# Nanobody mutations against an HPt domain-containing protein from Flammeovirga

Target, an HPt domain-containing protein from Flammeovirga: MKPNFIKTYLTIPLLKMKIWEEIKTFAQEEYQQLSIIKCFQRDFYDLISEARGGITENNQTLLLQSLHTLKGIAGTIGATRLQFITKEAEGMARIDNAFIDEIEHCGKVSIDALNNHCG

Starting nanobody, numbered sequentially along its chain: QVQLVESGGGSVQAGGSLRLSCAASGNIRSLDAMGWFRQAPGKEREGVAALLVRTGLTYYADSVKGRFTVSLDNAKNTVYLQMNSLKPEDTALYYCAALRVVTTGFTVDPDGTEYWGQGTQVTVSA

Computed backbone of the complex, before any changes:
Amino acid sequence: MKPNFIKTYLTIPLLKMKIWEEIKTFAQEEYQQLSIIKCFQRDFYDLISEARGGITENNQTLLLQSLHTLKGIAGTIGATRLQFITKEAEGMARIDNAFIDEIEHCGKVSIDALNNHCG
Amino acid sequence: QVQLVESGGGSVQAGGSLRLSCAASGNIRSLDAMGWFRQAPGKEREGVAALLVRTGLTYYADSVKGRFTVSLDNAKNTVYLQMNSLKPEDTALYYCAALRVVTTGFTVDPDGTEYWGQGTQVTVSA
């Protein structure tokens, strides 16, 4: 049976905790960890805004570049579910706002998870 | 505990249309996805169409893109499959499925539960 994309996406862990715990060995104080998350959050929402702009302006290059960058920063911080859905979006022939809405939600819950694993 | 009840199956000639319905009841708050699978005799069950309840994001198997449309009536907690331009190879037992996933900020691994309907037969004659 071929895996259902939606089931696969929903069952990937939000975080690869090994990556986040390794980051915490270099940022040992909570305020340092929160600063890292805040920087990621700012970049994440900027990239979401750029991606939506790409759809609105019919600018496929901007859209795909934004998704590619988002995939990269998600991987770096250990946001594995977010990394998965952005990789899938990058490979799609057409991406609509419903897909960007889901990516945005995934990022939000990933950021919440990171914030709950500080200290 | 979720119950899924399919309806709308039947026999139709090639080129025809059918609309399947799947009503969800029970503890249906926080279902994350709903969709349709099908299984033809002697073949493996395959995904046909699905949607994420939160955003309406849809997914379709390549074999049905452009012909089938999945939709959700949130007020009735009912997912539909509109099947147009039916072909004999669409003949199968069609199952409704739903997925509930629990992921919180304190547990990053999902805890998912699948729910399945009993199936409704669709037969497309040449």

All structures and binding outcomes described here were predicted computationally rather than measured.

## Step 1: F106D

The mutation F106D reduced predicted binding relative to the starting design, which remained the reference. In CDR3, the phenylalanine had rested against target N116. Aspartate replaced that broad ring with a short, charged group, and the variant could not be placed reliably on the target. Lost packing may have been responsible, at least in this version of the loop.

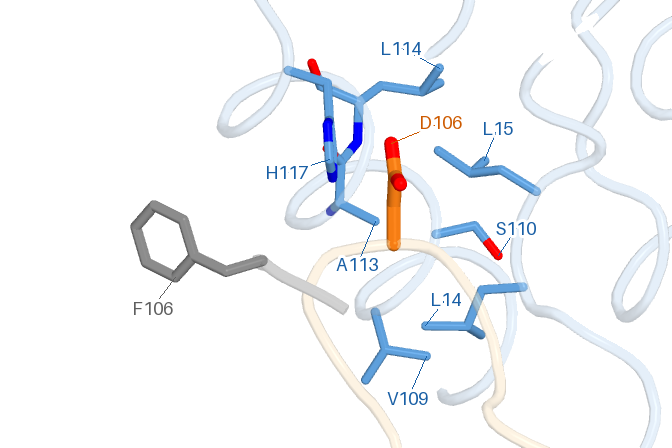
F106D overlaid on the reference pose, with the old side chain in gray, the new one in orange, and target residues including L14, L15, A113 and H117 in blue. The close-ups each come from a single predicted structure, whose polar contacts are dashed; the description keeps to bonds found in a majority of the models.

## Step 2: L52F

With L52F, predicted affinity decreased sharply, and the mutation was discarded. L52 of CDR2 had lain against target I6, L10 and E102, bridging two helical segments. No dependable binding geometry emerged for the variant, plausibly because a rigid aromatic ring was too large for this space.

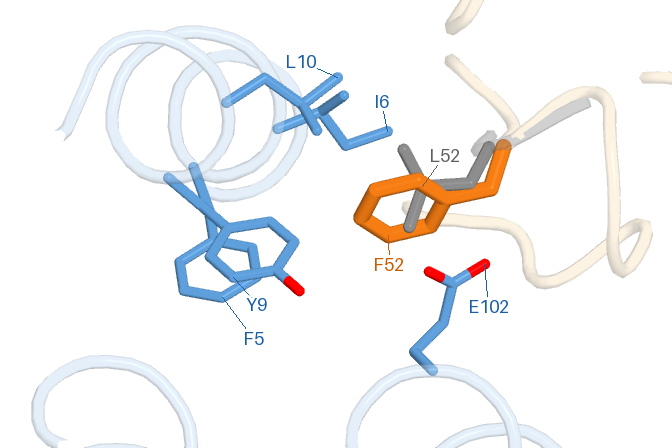
L52F beside target F5, I6, Y9, L10 and E102.

## Step 3: P110M

P110M was predicted to be very harmful and was not kept. This CDR3 proline had touched target T11, I12 and P13, where a helix gives way to a loop. Methionine is also nonpolar but does not restrain the backbone, so the variant's uncertain placement may have reflected a loss of loop shape as well as of close fit.

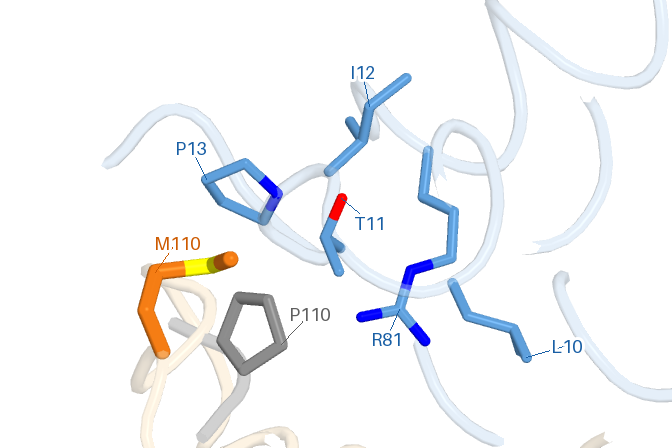
P110M superimposed on the reference pose near target T11, I12 and P13.

## Step 4: V108G

The modelled interface deteriorated with V108G, so valine was retained. In CDR3, V108 had packed against target L15 and M17 while its backbone hydrogen-bonded to that of target L14. Glycine held none of these contacts steadily, probably because it lacks a side chain and loosens the backbone. New contacts from binder A50 to target I6 and from binder T107 to target M17 did not compensate.

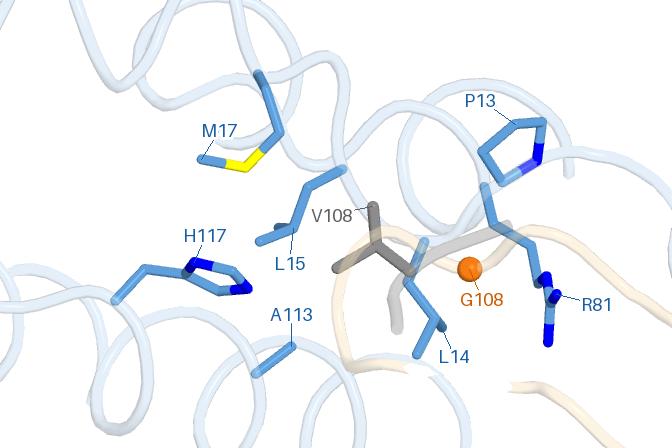
V108G among target residues including L14, L15 and M17.

## Step 5: L51Y/L99V/G105D

The combination L51Y/L99V/G105D was expected to hurt binding severely and was rejected. L51 of CDR2 had only grazed target I6. In CDR3, L99 had contacted target K7 and L10, and G105 had made a backbone hydrogen bond to target H117. Valine may have been too short, or either larger replacement awkward to accommodate, but no credible complex was obtained and the three effects could not be separated.

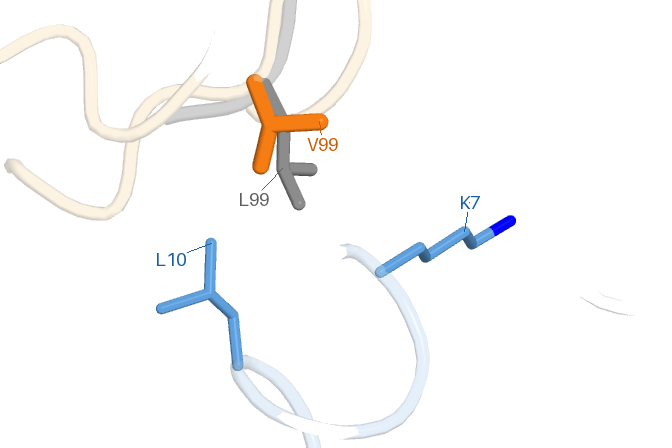
L99V overlaid on the reference pose beside target K7 and L10.

## Step 6: L57G

L57G greatly reduced predicted binding, leaving the reference as it was. The CDR2 leucine had covered target F99 and E102 on a helical surface. Glycine offered no side chain to bury there, and the nanobody no longer adopted a well-defined position, suggesting that this packing helped to anchor CDR2.

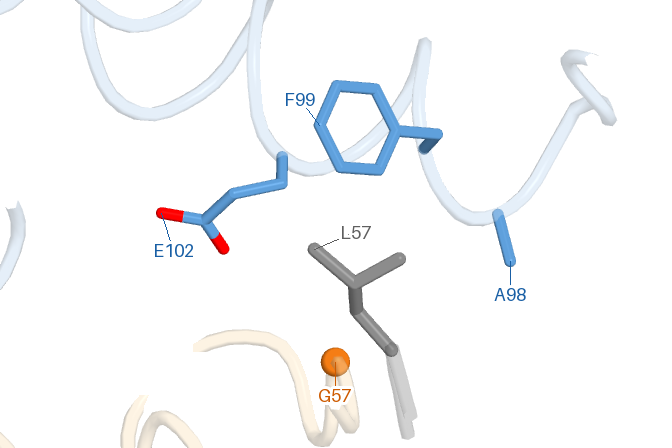
L57G next to target A98, F99 and E102.

## Step 7: V101P

A large decrease in predicted affinity followed V101P, which was set aside. V101 of CDR3 had joined binder L52 and L99 around target L10. Proline is similar to valine in size but restricts the backbone and removes its amide hydrogen. It may therefore have distorted the loop, although the variant's structure was too uncertain to show this.

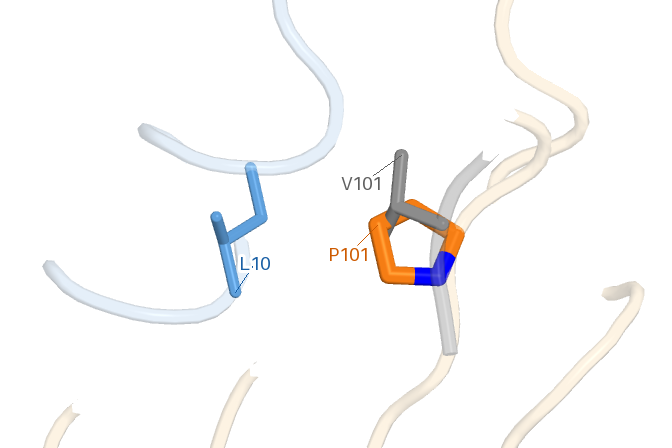
V101P beside target L10.

## Step 8: R54L

R54L was predicted to be strongly harmful, and arginine stayed. From CDR2, R54 had formed a salt bridge with target E102 and had both hydrogen-bonded to and leaned on target H105. Leucine can supply neither the charge nor the side-chain hydrogen bond, a likely reason why no reliable binding mode was found.

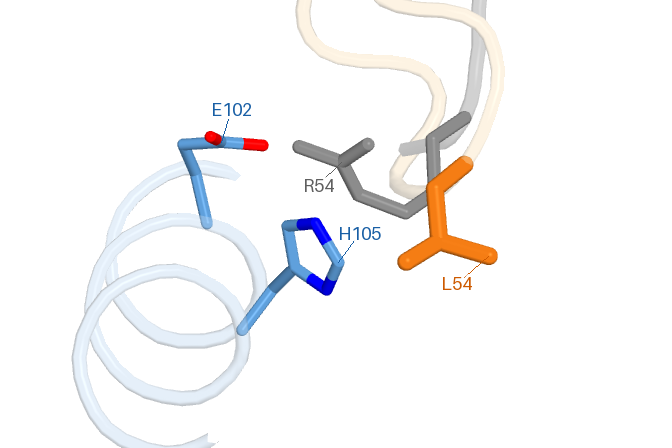
R54L with target E102 and H105.

## Step 9: A33W/V101W/G105A

Under A33W/V101W/G105A, the modelled interface deteriorated badly, and none of the mutations was kept. A33 of CDR1 had been in marginal contact with target I6 and L10, binder V101 had met the same L10, and binder G105 had bonded through its backbone to target H117. Two tryptophans near one target leucine may have overcrowded the site, but the placement was unresolved and no single mutation could be blamed.

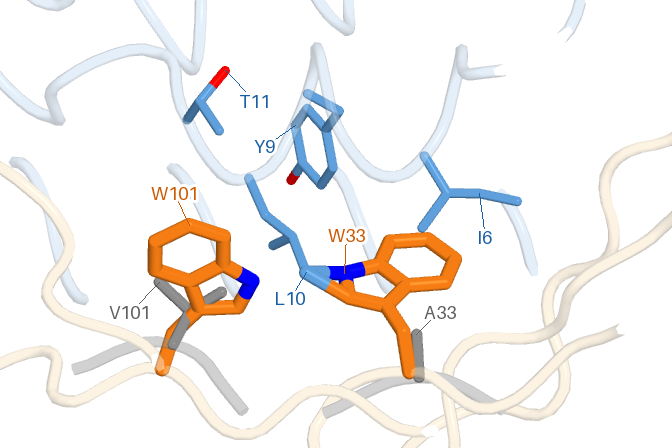
V101W and A33W near target I6, Y9, L10 and T11.

## Step 10: L52F/L99F/T103Y

Predicted binding was much reduced by L52F/L99F/T103Y, so the reference stood. Both binder leucines had contacted target L10, while T103 of CDR3 had touched target L14 and hydrogen-bonded to target R81. The variant, now aromatic at all three positions, gave no trustworthy complex. Because L52F alone had been very unfavorable, the result said little about the other two mutations.

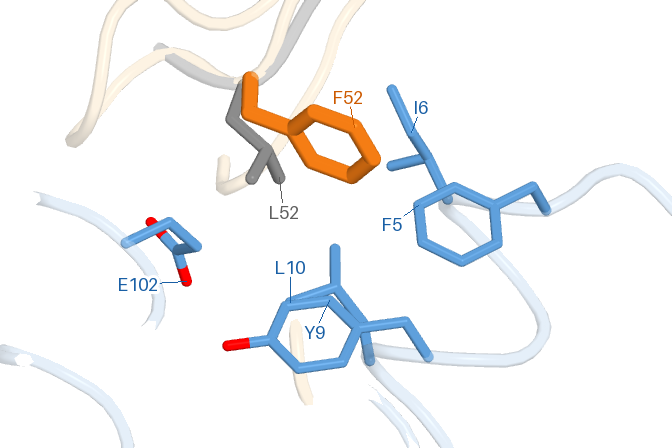
L52F superimposed on the reference pose with target F5, I6, Y9, L10 and E102.

## Step 11: D109S

Predicted affinity decreased with D109S, which was not adopted. This CDR3 aspartate had merely brushed target P13, yet the serine variant could not be positioned with confidence. The contacts did not explain the result.

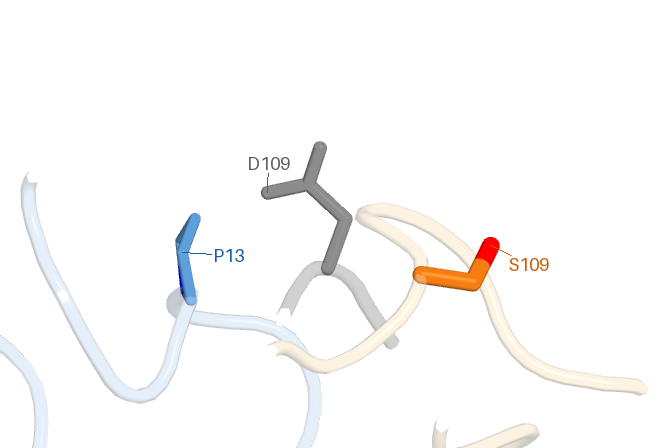
D109S overlaid on the reference pose beside target P13.

## Step 12: Y59F/V108L/D109Y

Y59F/V108L/D109Y left predicted binding essentially unchanged and did not replace the reference. In CDR2, F59 preserved the tyrosine's contacts with target F5 and I6 and added target M1, suggesting that the ring mattered more than the hydroxyl. Binder L108 still met target L15 and M17 and reached H117, but lost the backbone hydrogen bond to target L14. Binder Y109 made no persistent contact.

Elsewhere, binder A33, A50 and L57 gained contacts with target I6, P3 and A98, respectively, while binder L99 lost target L10 and binder F106 lost target N116. These gains and losses appeared to cancel.

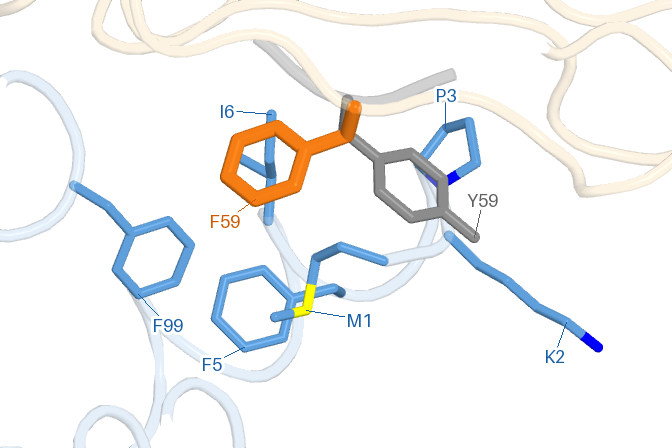
Y59F among target residues including M1, F5 and I6.

## Step 13: L52A/R54F/L99T

L52A/R54F/L99T was expected to hurt binding greatly and was dropped. It shortened binder L52, which had contacted target I6, L10 and E102, and binder L99, which had contacted target K7 and L10. It also removed the arginine that had paired with target E102 and H105. No convincing arrangement remained, probably through some mixture of lost nonpolar packing and lost charge pairing.

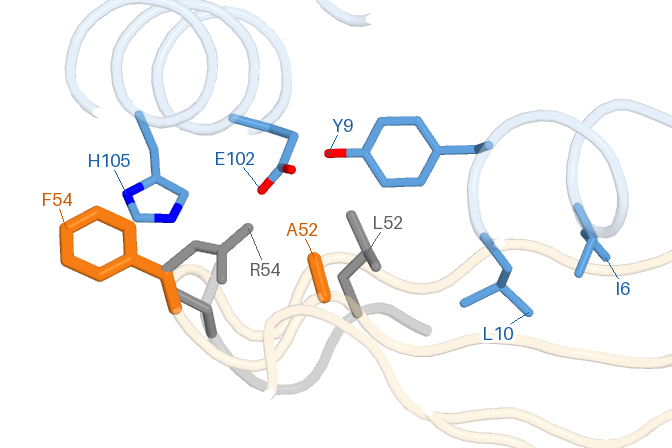
L52A and R54F with target I6, Y9, L10, E102 and H105.

## Step 14: G105P/F106D/D109E

The modelled interface improved with G105P/F106D/D109E, and this CDR3 variant became the reference. Binder P105 kept the backbone hydrogen bond to target H117 and added packing against target D112, A113 and N116. Binder D106 hydrogen-bonded to target N116, where phenylalanine had only packed, and the longer E109 settled against target P13. Binder D32, L57 and Y59 also gained contacts with target L10, F5 and N4, respectively.

F106D had been unfavorable alone, so its effect was either altered or outweighed by its partners. Proline may have stiffened the loop in a shape that suited aspartate, but the gain could be assigned only to the set.

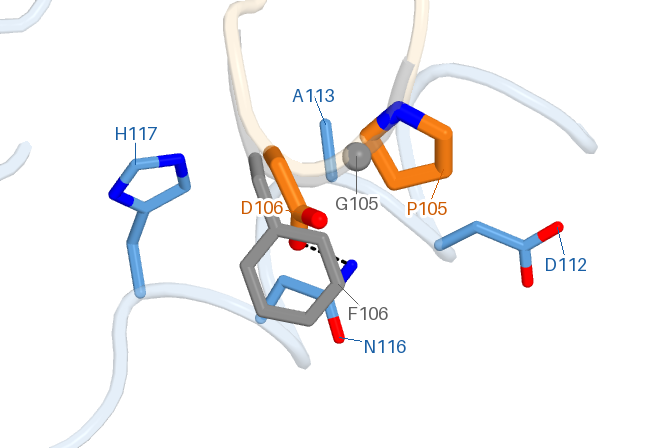
G105P and F106D beside target D112, A113, N116 and H117.

## Step 15: G112P

G112P increased predicted affinity and was carried into the reference. The CDR3 glycine had made no lasting contact, whereas proline rested on target T11, a residue also touched by binder P110. The ring supplied additional nonpolar surface and may have lowered the cost of ordering the loop on binding.

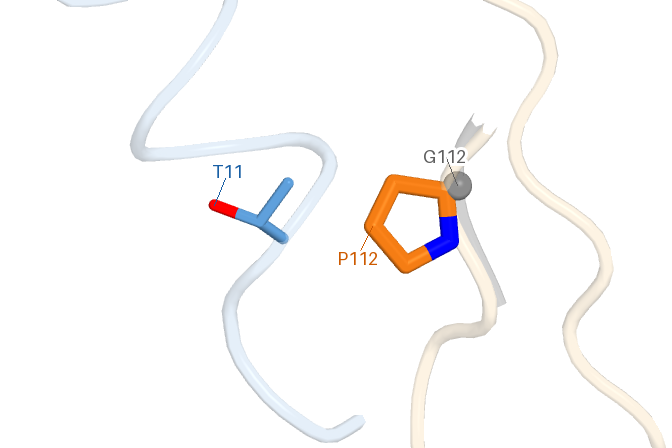
G112P next to target T11.

## Step 16: D106E

D106E was predicted to be harmless but of no clear benefit, so aspartate remained. In the reference, this CDR3 residue had hydrogen-bonded to target N116 and, through the backbone, to target H117. Glutamate kept only the backbone bond, while binder P105 recovered a contact with target A113 that the current reference lacked. The bond to N116 thus seemed dispensable or readily offset.

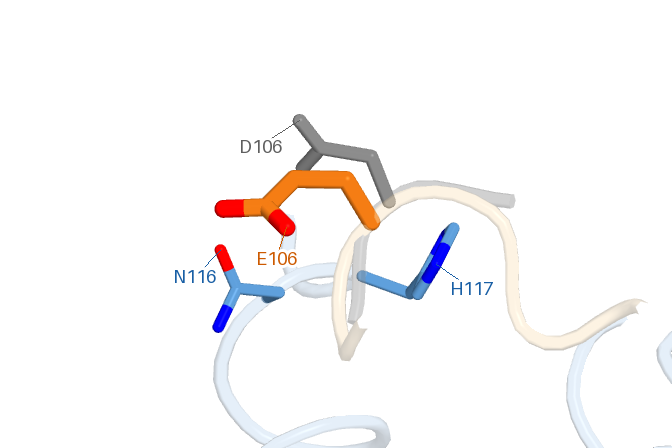
D106E with target N116 and H117.

## Step 17: L52I

Predicted binding was improved by L52I, which entered the reference. The CDR2 leucine had by then contacted target I6, Y9, L10 and E102. Isoleucine retained all but L10, and binder D32 also lost its contact with that residue. These losses did not account for the improvement. Branching closer to the backbone may have suited the site without adding the bulk of phenylalanine.

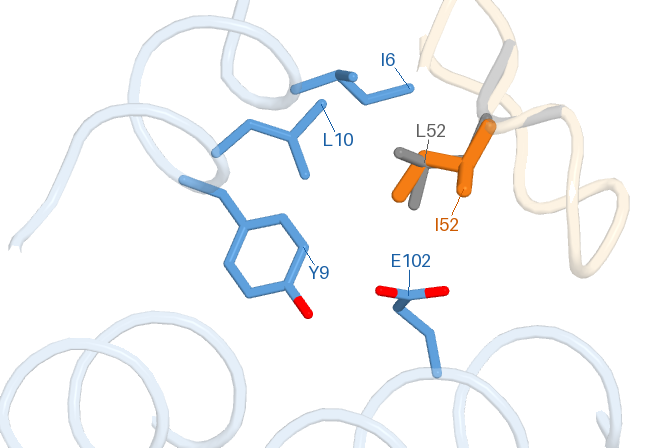
L52I beside target I6, Y9, L10 and E102.

## The final design and the target's preferences

The best design carried L52I/G105P/F106D/D109E/G112P. Its predicted binding was greatly improved over that of the starting nanobody, and its interface was modelled with confidence.

Final nanobody sequence: QVQLVESGGGSVQAGGSLRLSCAASGNIRSLDAMGWFRQAPGKEREGVAALIVRTGLTYYADSVKGRFTVSLDNAKNTVYLQMNSLKPEDTALYYCAALRVVTTPDTVEPDPTEYWGQGTQVTVSA

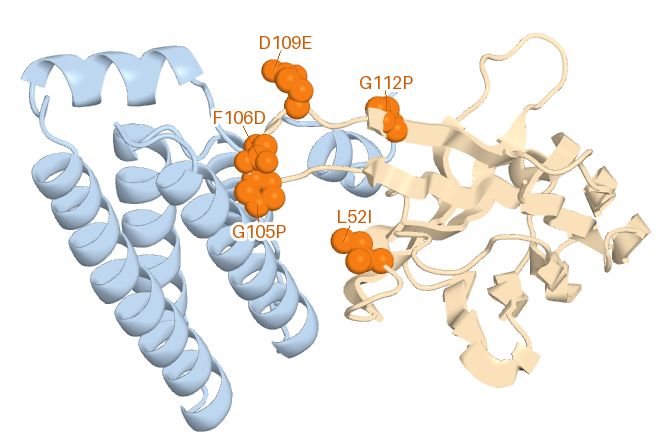
The whole final complex, with the target in pale blue, the nanobody in pale orange and the side chains that differ from the start as orange spheres.

The predictions favored medium-sized aliphatic side chains over the target's helical patch of F5, I6, Y9, L10 and F99. Binder I52, L57, L99 and V101 filled this role, alongside an aromatic ring at position 59. The polar contacts retained throughout joined binder R54 to target E102 and H105, binder T55 to target E102, binder T103 to target R81, and binder E114 to target K7. Of these, only R54 was mutated alone, and the result supported a positively charged hydrogen-bond donor there.

Along CDR3, the predictions favored prolines at 105, 110 and 112 and a branched nonpolar residue at 108, facing target L15 and M17. Aspartate and glutamate served about equally at binder position 106 when P105 and E109 were present, although those two residues were never assessed separately.

The changes to avoid, according to the predictions, were phenylalanine at binder position 52, leucine at 54, glycine at 57 or 108, serine at 109, methionine at 110, and F106D without its partners. The benefit of proline was local: it was expected to help at 112, where it added a contact, but to hurt badly at 101, where valine already packed against target L10.